# Editing an antibody Fv against a Ligilactobacillus diphosphokinase

The target is 2-amino-4-hydroxy-6-hydroxymethyldihydropteridine diphosphokinase from Ligilactobacillus.

Target sequence: MKEINIVYLSLGTNLGNKVLNLKKIIKAFEDDPQIEILKKSSVFETSPVGGIEQDNFYNMVIKICTTYSPNELLKVIHLIEKQLKRIRNIRWGPRTADIDMLTFNNQEISTSCLKIPHPEMLNRLFVLKPLLEITHSAFYSYEKLKQAEKKILQNDDQKIINKGALK

Starting Fv, numbered sequentially along each chain: VH: QVQLVESGGGLVQPGGSLRLSCAASGLTIVINAMNWVRQAPGKGLEWVSVIFTAGSTYYADSVKGRFTISRHNSKNTLYLEMNSLRPEDTAVYYCARAVGQLRYRLDVWGQGTTVTVSS VL: DIQLTQSPSSLSASVGDRVTITCQASQDISNYLNWYQQKPGKAPKLLIYDASKLHTGVPSRFSASGSGTDFTFTISSLQPEDIATYYCQHGKFTSTQPITFGGGTKVEIK

A model of the two together, with the target as the first chain:
Amino acid sequence: MKEINIVYLSLGTNLGNKVLNLKKIIKAFEDDPQIEILKKSSVFETSPVGGIEQDNFYNMVIKICTTYSPNELLKVIHLIEKQLKRIRNIRWGPRTADIDMLTFNNQEISTSCLKIPHPEMLNRLFVLKPLLEITHSAFYSYEKLKQAEKKILQNDDQKIINKGALK
Amino acid sequence: QVQLVESGGGLVQPGGSLRLSCAASGLTIVINAMNWVRQAPGKGLEWVSVIFTAGSTYYADSVKGRFTISRHNSKNTLYLEMNSLRPEDTAVYYCARAVGQLRYRLDVWGQGTTVTVSS
Amino acid sequence: DIQLTQSPSSLSASVGDRVTITCQASQDISNYLNWYQQKPGKAPKLLIYDASKLHTGVPSRFSASGSGTDFTFTISSLQPEDIATYYCQHGKFTSTQPITFGGGTKVEIK
Repeated sequence: MKEINIVYLSLGTNLGNKVLNLKKIIKAFEDDPQIEILKKSSVFETSPVGGIEQDNFYNMVIKICTTYSPNELLKVIHLIEKQLKRIRNIRWGPRTADIDMLTFNNQEISTSCLKIPHPEMLNRLFVLKPLLEITHSAFYSYEKLKQAEKKILQNDDQKIINKGALK
Repeated sequence: QVQLVESGGGLVQPGGSLRLSCAASGLTIVINAMNWVRQAPGKGLEWVSVIFTAGSTYYADSVKGRFTISRHNSKNTLYLEMNSLRPEDTAVYYCARAVGQLRYRLDVWGQGTTVTVSS
Repeated sequence: DIQLTQSPSSLSASVGDRVTITCQASQDISNYLNWYQQKPGKAPKLLIYDASKLHTGVPSRFSASGSGTDFTFTISSLQPEDIATYYCQHGKFTSTQPITFGGGTKVEIK
């Protein structure tokens, strides 16, 4: 029997119908019999990063359990992103779907294709806010998340608006 | 509407080969867990094979080494390549989608295609 | 490997009768059991999932219960259109046997 893994994923989109794009990503995970969605954060609207003019992002974080390995899950993520016709020409450019693996159990992974915990997890309000919404003190590195959020809110002008649950 | 349509069945001699196809509309094969299930004449349902979204494949012991499940992204088509066919492989072959978030269920089925292995 | 034993293998009943079919798993599968209906000459159709939940559009005369190893499927008032073979199916994921079906129960009208 395969081991069940706990994973947190960041979902983002800034192209087209943003709510519909998030729903399509959620549907794709819900339909996969090796994945169960355990919790979904609210949707947050955020300013783009990277200095490229583009629309605001809608972002959320989900908690899943899965029998996929880290590399298998990465392949699934890439197939979903490709299916939603993600534009990959500009690192911070318009995206129909942007799915990032934040944590995989309590593992540390550093390969050419995958870094876990995600290197920017503590630097992005659009990750921290939804992640903190669905985690608690038993989560791996919970206190680090709280301190990172506090630091950003005091010293950075990243804008974020809670848009409520994905309807 | 979601629809699966199998094709490629027919009469084949023992030891022969056949490739089944399952064309999908209303769902995307490459991001779904896709299955083949067969039913011999007058018999029950027998699971044959699955391909998961990540590309991993699994087979029933009765077909392992002889059958290969695959898919084609741009054609949105599932395949079953059947080699070294035996009379006991005679069946209606269905393709089906599995969903269920670790609670596997087959919620969409095709109409089936018939394979007859006979001399 | 997980094996599913359905009982009975066939039955005959009158319209309006209560029909009960059982499915026994060779090991604990929690609530990971589904039920399918296959009418003659047709593809199978999902009726019940997760041991007890009705699939969309399934009439309320169909029900099921159970957990662990013992599962029951019931038609509260048999209708002529319920002539079919009914299959249970195990959905508890393993790397070697992700999907297993029971042997089926053929239901006929007297």

All structures here are predicted, and the binding verdicts are computed from them rather than measured.

## Round 1: heavy-chain A54M

Problem: In which direction does heavy-chain A54M shift predicted affinity?

Solution: Sharply downward. Heavy-chain Ala54, in CDR-H2, rests against target Tyr68 and Glu72. With methionine there, the Fv has no reliable placement on the target, which suggests that the longer side chain lacks room. The starting design stays.

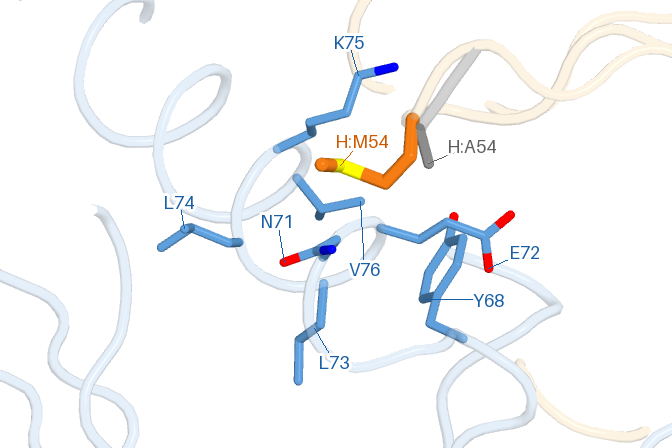
Heavy-chain A54M overlaid on the earlier pose near target Tyr68, Glu72 and Val76, with the old side chain gray, the new one orange and target residues blue. Each close-up shows one of several predicted models, with close polar atoms joined by dashes; the text follows the consensus of the predictions, so the two can differ.

## Round 2: heavy-chain A54N/L102Q

Problem: Would you expect heavy-chain A54N/L102Q to make a better or a worse binder?

Solution: A far worse one is predicted, so neither edit is kept. Heavy-chain Leu102, in CDR-H3, lies against target Gln34 and Glu36 and shares a backbone hydrogen bond with target Pro33. The variant yields no dependable complex. Polar amides may be costly to bury in place of alanine and leucine, but either edit could be responsible.

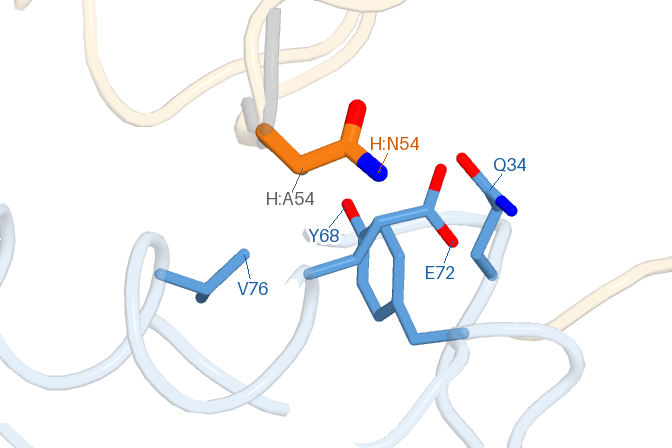
Heavy-chain A54N overlaid on the earlier pose, with target Gln34, Tyr68, Glu72 and Val76.

## Round 3: heavy-chain T28W / light-chain T96N

Problem: Pick the word for predicted binding after heavy-chain T28W / light-chain T96N: stronger or weaker?

Solution: Stronger, and both edits carry forward. In CDR-H1, heavy-chain Thr28 touches and hydrogen-bonds to Gln83 on a target helix. Tryptophan loses the bond but keeps the contact, perhaps compensating with its broad ring. Light-chain position 96 has no stable target contact before or after, though its contribution cannot be excluded.

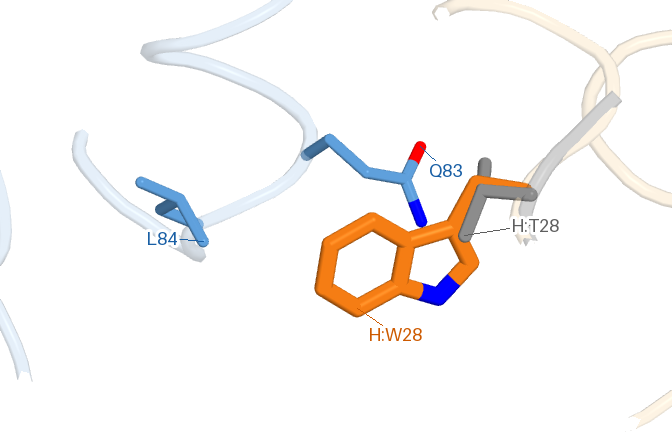
Heavy-chain T28W beside target Gln83 and Leu84.

## Round 4: heavy-chain Y104A

Problem: Does heavy-chain Y104A improve on the best design so far?

Solution: Yes, predicted binding improves, and the edit is kept. Heavy-chain Tyr104 in CDR-H3 leans on target Pro33, whereas alanine makes no lasting contact. Meanwhile, heavy-chain Tyr58 reaches target Lys2. Removing the bulky ring may let the surrounding loops settle differently.

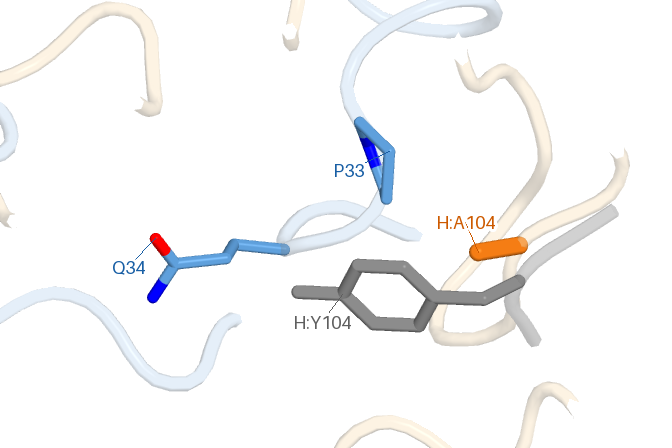
Heavy-chain Y104A with target Pro33 and Gln34.

## Round 5: heavy-chain G100F

Problem: Predict which way heavy-chain G100F moves affinity.

Solution: Downward; computed affinity drops steeply, so glycine stays. Heavy-chain Gly100 in CDR-H3 skims target Glu30, Asp31, Asp32, Pro33 and Ile35. Phenylalanine leaves no convincing bound arrangement. This close approach may depend on glycine's tiny size or its backbone flexibility.

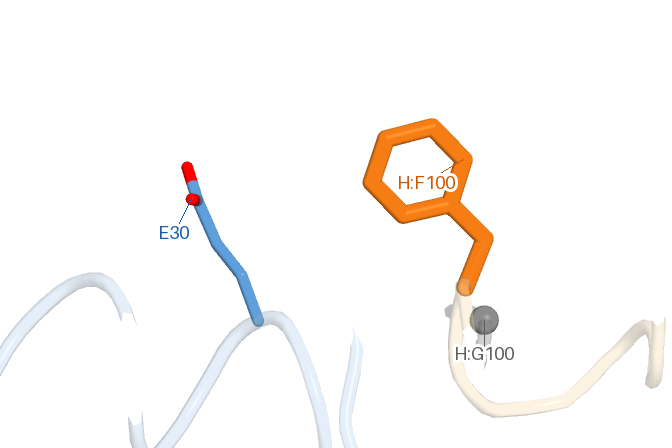
Heavy-chain G100F near target Glu30.

## Round 6: heavy-chain F52Y / light-chain S95I

Problem: Can you judge whether heavy-chain F52Y / light-chain S95I gives a better or a worse binder?

Solution: A better one, by prediction, and both edits join the best design so far. Heavy-chain Phe52 touches target Pro33 and Gln34, while tyrosine retains only Gln34. In CDR-L3, light-chain Ser95 has no persistent contact at this stage, but isoleucine meets target Lys2 and Gln34. Heavy-chain Tyr58 loses its hydrogen bond and packing with that lysine.

Isoleucine plausibly covers the carbon portions of these polar target side chains, and tyrosine's hydroxyl may suit the polar surroundings. Neither edit is tested alone.

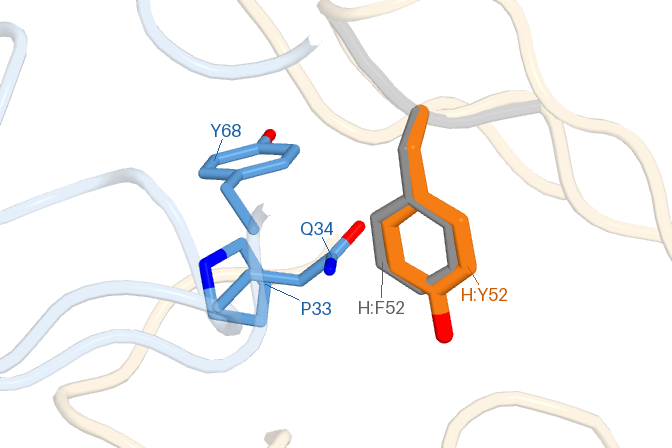
Heavy-chain F52Y with target Pro33, Gln34 and Tyr68.

## Round 7: heavy-chain A98I

Problem: Is modelled binding stronger or weaker with heavy-chain A98I?

Solution: Neither; it is about equal, and alanine stays. Heavy-chain Ala98 in CDR-H3 only grazes target Asp31 and Pro33. Isoleucine sits against the proline, and heavy-chain Thr53 gains a hydrogen bond to target Asp32. The contacts do not explain why these additions bring no benefit.

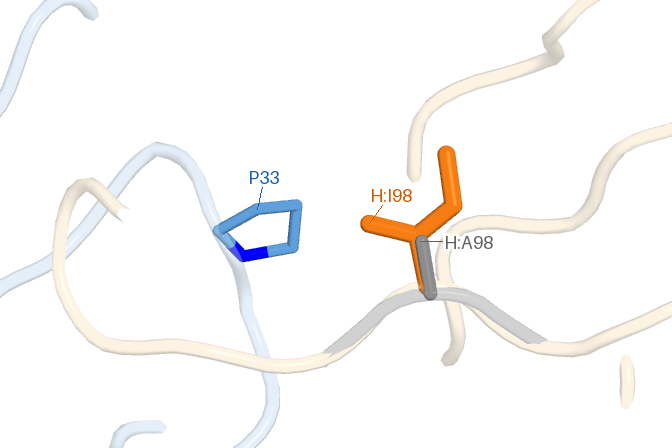
Heavy-chain A98I beside target Pro33.

## Round 8: heavy-chain G100R/R103H

Problem: Does heavy-chain G100R/R103H make this Fv a better binder?

Solution: No, a far worse one is predicted, and both edits are dropped. Beforehand, heavy-chain Gly100 and Arg103 only brush the target around Pro33; afterward, no trustworthy pose emerges. Arginine might seem suited to acidic target Glu30 and Asp31, but losing glycine probably matters more, as G100F suggests. The histidine's share is unknown.

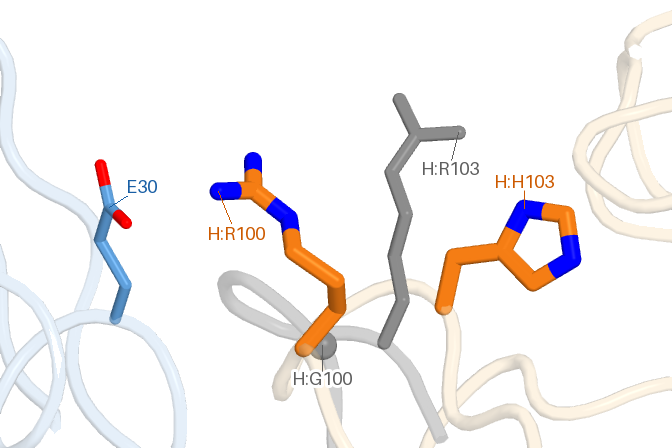
Heavy-chain G100R/R103H with target Glu30.

## Round 9: heavy-chain G100S

Problem: Which way do you expect heavy-chain G100S to shift affinity?

Solution: Far downward in the prediction, so glycine remains. Serine skims the same target residues as glycine, but neighbouring heavy-chain Gln101 loses its hydrogen bond to the backbone of target Ile37. Even a small side chain appears to disturb how this loop lies.

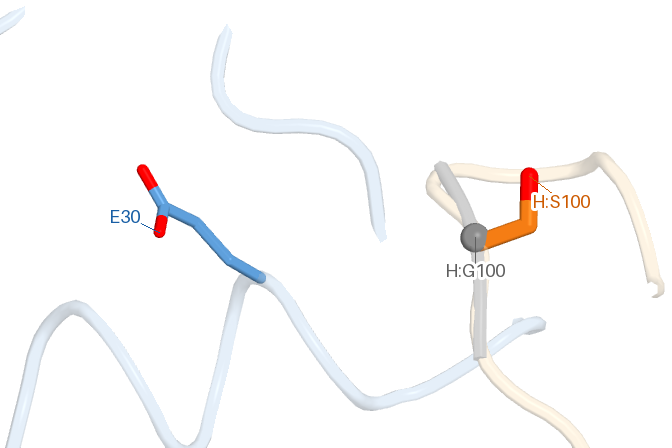
Heavy-chain G100S near target Glu30.

## Round 10: heavy-chain T53R/A54S

Problem: Does heavy-chain T53R/A54S turn this into a better or a worse binder?

Solution: A much worse one, as modelled, and the pair is discarded. Heavy-chain Thr53 nestles against target Val76, with heavy-chain Ala54 against target Tyr68 and Glu72. The variant cannot be placed with confidence. A long, charged arginine may fit poorly beside valine, although the added serine hydroxyl could also hurt.

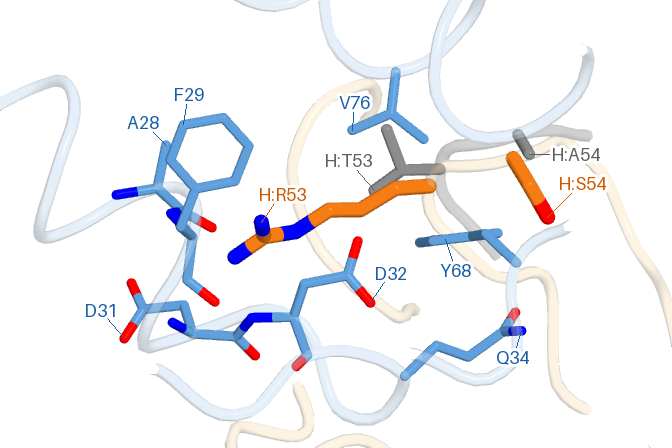
Heavy-chain T53R/A54S overlaid on the earlier pose near target Asp32, Tyr68 and Val76.

## Round 11: heavy-chain Y52K/G100N

Problem: Choose a word for the heavy-chain Y52K/G100N variant's predicted binding: stronger or weaker?

Solution: Weaker, by a wide margin, so neither edit stays. Lysine replaces the ring that meets target Gln34, asparagine adds bulk where glycine skirts the target, and no reliable complex results. The glycine edit could suffice, given the earlier rounds, so this says little about lysine itself.

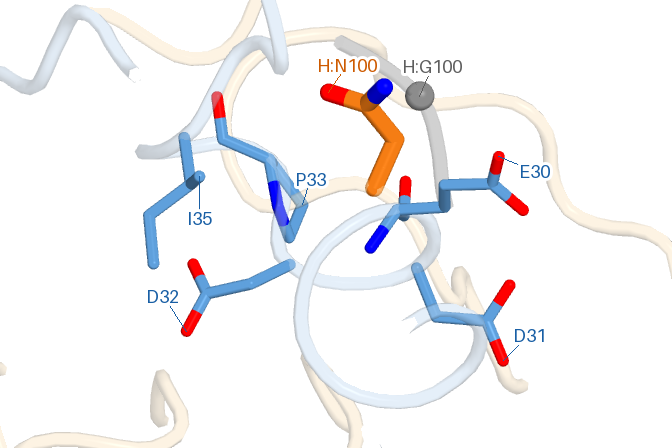
Heavy-chain G100N overlaid on the earlier pose, with target Glu30, Asp31, Asp32, Pro33 and Ile35.

## Round 12: heavy-chain T53Y/L102M

Problem: Does heavy-chain T53Y/L102M give a better binder?

Solution: No, predicted binding is far worse, and the best design so far stands. Heavy-chain Tyr53 keeps threonine's contact with target Val76 and also touches target Ala28 and Asp32, hydrogen-bonding to their backbones. Heavy-chain Met102 retains leucine's backbone bond to target Pro33 and contact with Gln34, but trades target Ile35 and Glu36 for Cys65, Thr66 and Thr67. That shift may be costly, but the contacts do not clearly explain so large a drop.

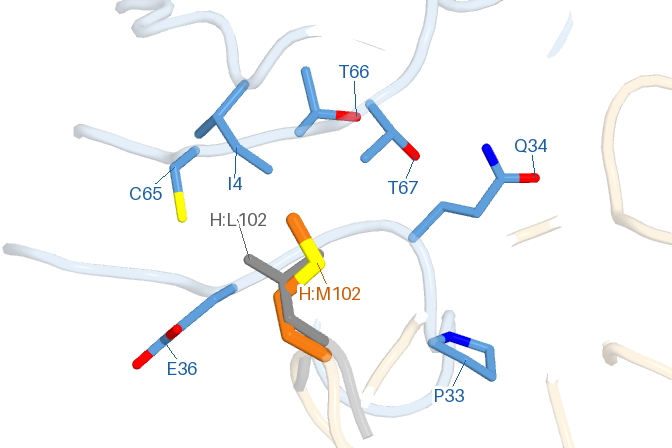
Heavy-chain L102M among target Pro33, Gln34, Glu36, Cys65, Thr66 and Thr67.

## Round 13: heavy-chain I31M/Q101R

Problem: Predict the direction in which heavy-chain I31M/Q101R shifts affinity.

Solution: Downward; expected affinity falls greatly, and both edits are set aside. Heavy-chain Met31 meets target Leu79, Ile80 and Gln83, as isoleucine does. Heavy-chain Arg101 still touches target Glu36 but loses glutamine's contact with Glu30 and its hydrogen bond to the Ile37 backbone.

Elsewhere, heavy-chain Arg97 loses its salt bridge to target Asp31 and light-chain Phe93 leaves target Pro33, while heavy-chain Thr53 gains a hydrogen bond to target Asp32. Arginine may unsettle CDR-H3 despite the nearby acids, though methionine could contribute.

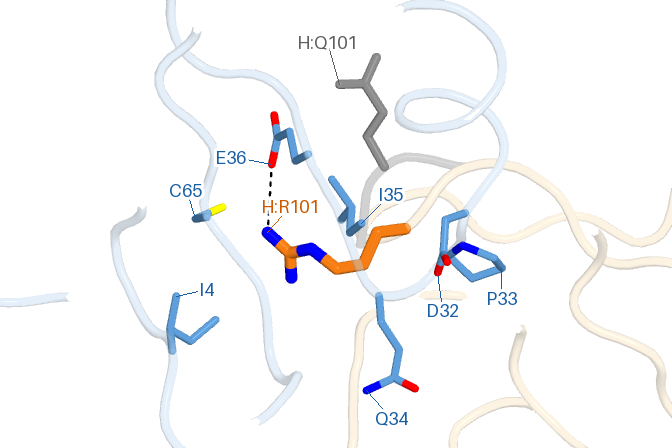
Heavy-chain Q101R near target Pro33, Gln34, Ile35 and Glu36.

## Round 14: light-chain F93T/I95W

Problem: Would you call the light-chain F93T/I95W variant a better or a worse binder?

Solution: Neither; it is predicted to be comparable and is not adopted. Light-chain Phe93 lies against target Pro33 and Gln34. Threonine keeps the proline contact and hydrogen-bonds to its backbone, while its own backbone bonds to target Lys2. Light-chain Trp95 meets target Met1 in place of isoleucine's partners, Lys2 and Gln34.

New backbone bonds join light-chain Thr94 to target Lys2 and heavy-chain Leu102 to target Ile35, but heavy-chain Arg97 loses its salt bridge. The gains and losses may cancel.

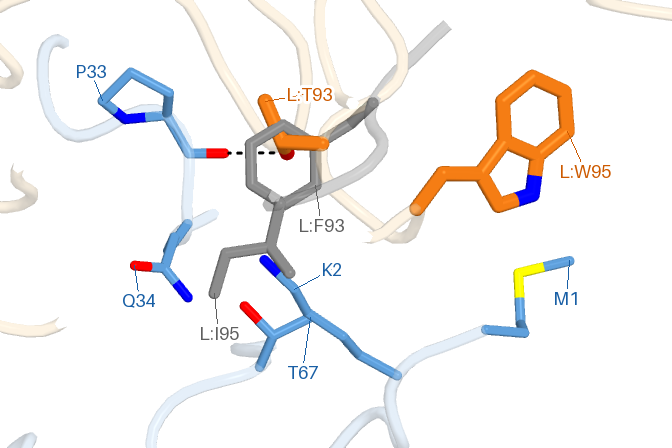
Light-chain F93T/I95W with target Met1, Lys2, Pro33, Gln34 and Thr67.

## Round 15: heavy-chain R97K

Problem: Stronger or weaker: which describes predicted binding with heavy-chain R97K?

Solution: Weaker, so arginine stays. Heavy-chain Arg97 in CDR-H3 forms a salt bridge with target Asp31 while sitting near the positive target Lys27. Lysine keeps the bridge and avoids that like-charge pairing, so the contacts alone do not explain the loss. Arginine's flat guanidinium group may offer better hydrogen-bond geometry.

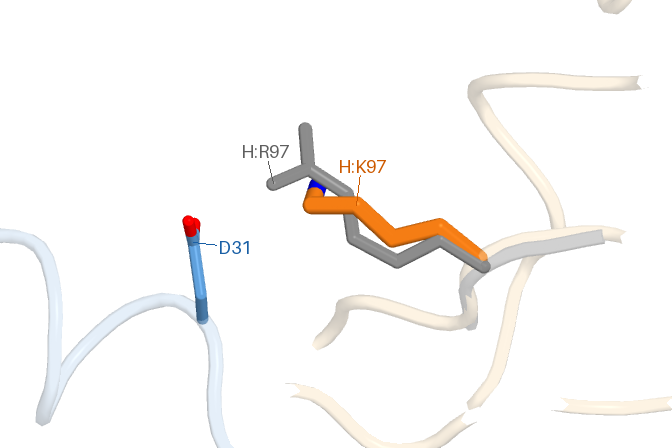
Heavy-chain R97K beside target Asp31.

## Heavy-chain T28W/F52Y/Y104A with light-chain S95I/T96N

The best design overall comes from round 6. Its modelled interface is confident, and it is predicted to bind far better than the starting Fv.

Final sequence: VH: QVQLVESGGGLVQPGGSLRLSCAASGLWIVINAMNWVRQAPGKGLEWVSVIYTAGSTYYADSVKGRFTISRHNSKNTLYLEMNSLRPEDTAVYYCARAVGQLRARLDVWGQGTTVTVSS VL: DIQLTQSPSSLSASVGDRVTITCQASQDISNYLNWYQQKPGKAPKLLIYDASKLHTGVPSRFSASGSGTDFTFTISSLQPEDIATYYCQHGKFTINQPITFGGGTKVEIK

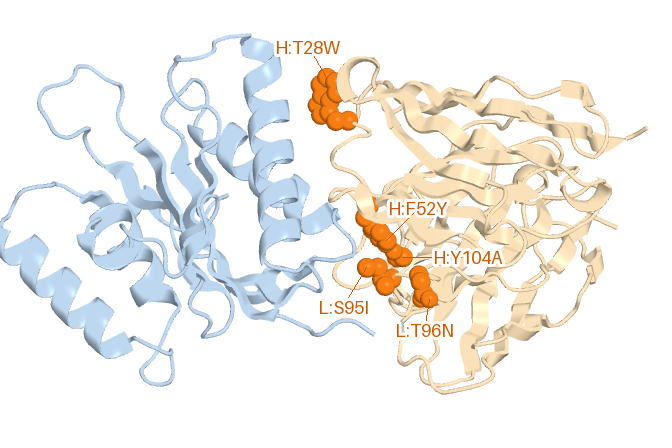
The final complex, with the target pale blue, the binder pale orange, and heavy-chain T28W/F52Y/Y104A and light-chain S95I/T96N as orange spheres.

## What this target wants

Along target Glu30 to Ile37, the predictions favor a closely fitting CDR-H3. On the heavy chain, that means arginine at 97 to pair with target Asp31, valine at 99 beside it, glycine at 100, glutamine at 101 to reach the target backbone, and leucine at 102. Small alanine is preferred over tyrosine at heavy-chain 104.

Against the target helix spanning Glu72 to Gln83, they favor compact heavy-chain Thr53 and Ala54 and hydrophobic heavy-chain Trp28, Val30 and Ile31. Around target Gln34, they favor aromatic heavy-chain Tyr52 and nonpolar light-chain Ile95, with light-chain Phe93 alongside, although CDR-L3 accepts an alternative. The support for Trp28, Tyr52 and Ile95 in the binder comes only from paired edits.

The predictions argue most clearly against replacing heavy-chain Gly100, adding bulk at heavy-chain Ala54, or swapping heavy-chain Arg97 for lysine. Paired edits also advise caution with large residues at heavy-chain 53 and changes at heavy-chain 101 or 102, even when they bring new contacts.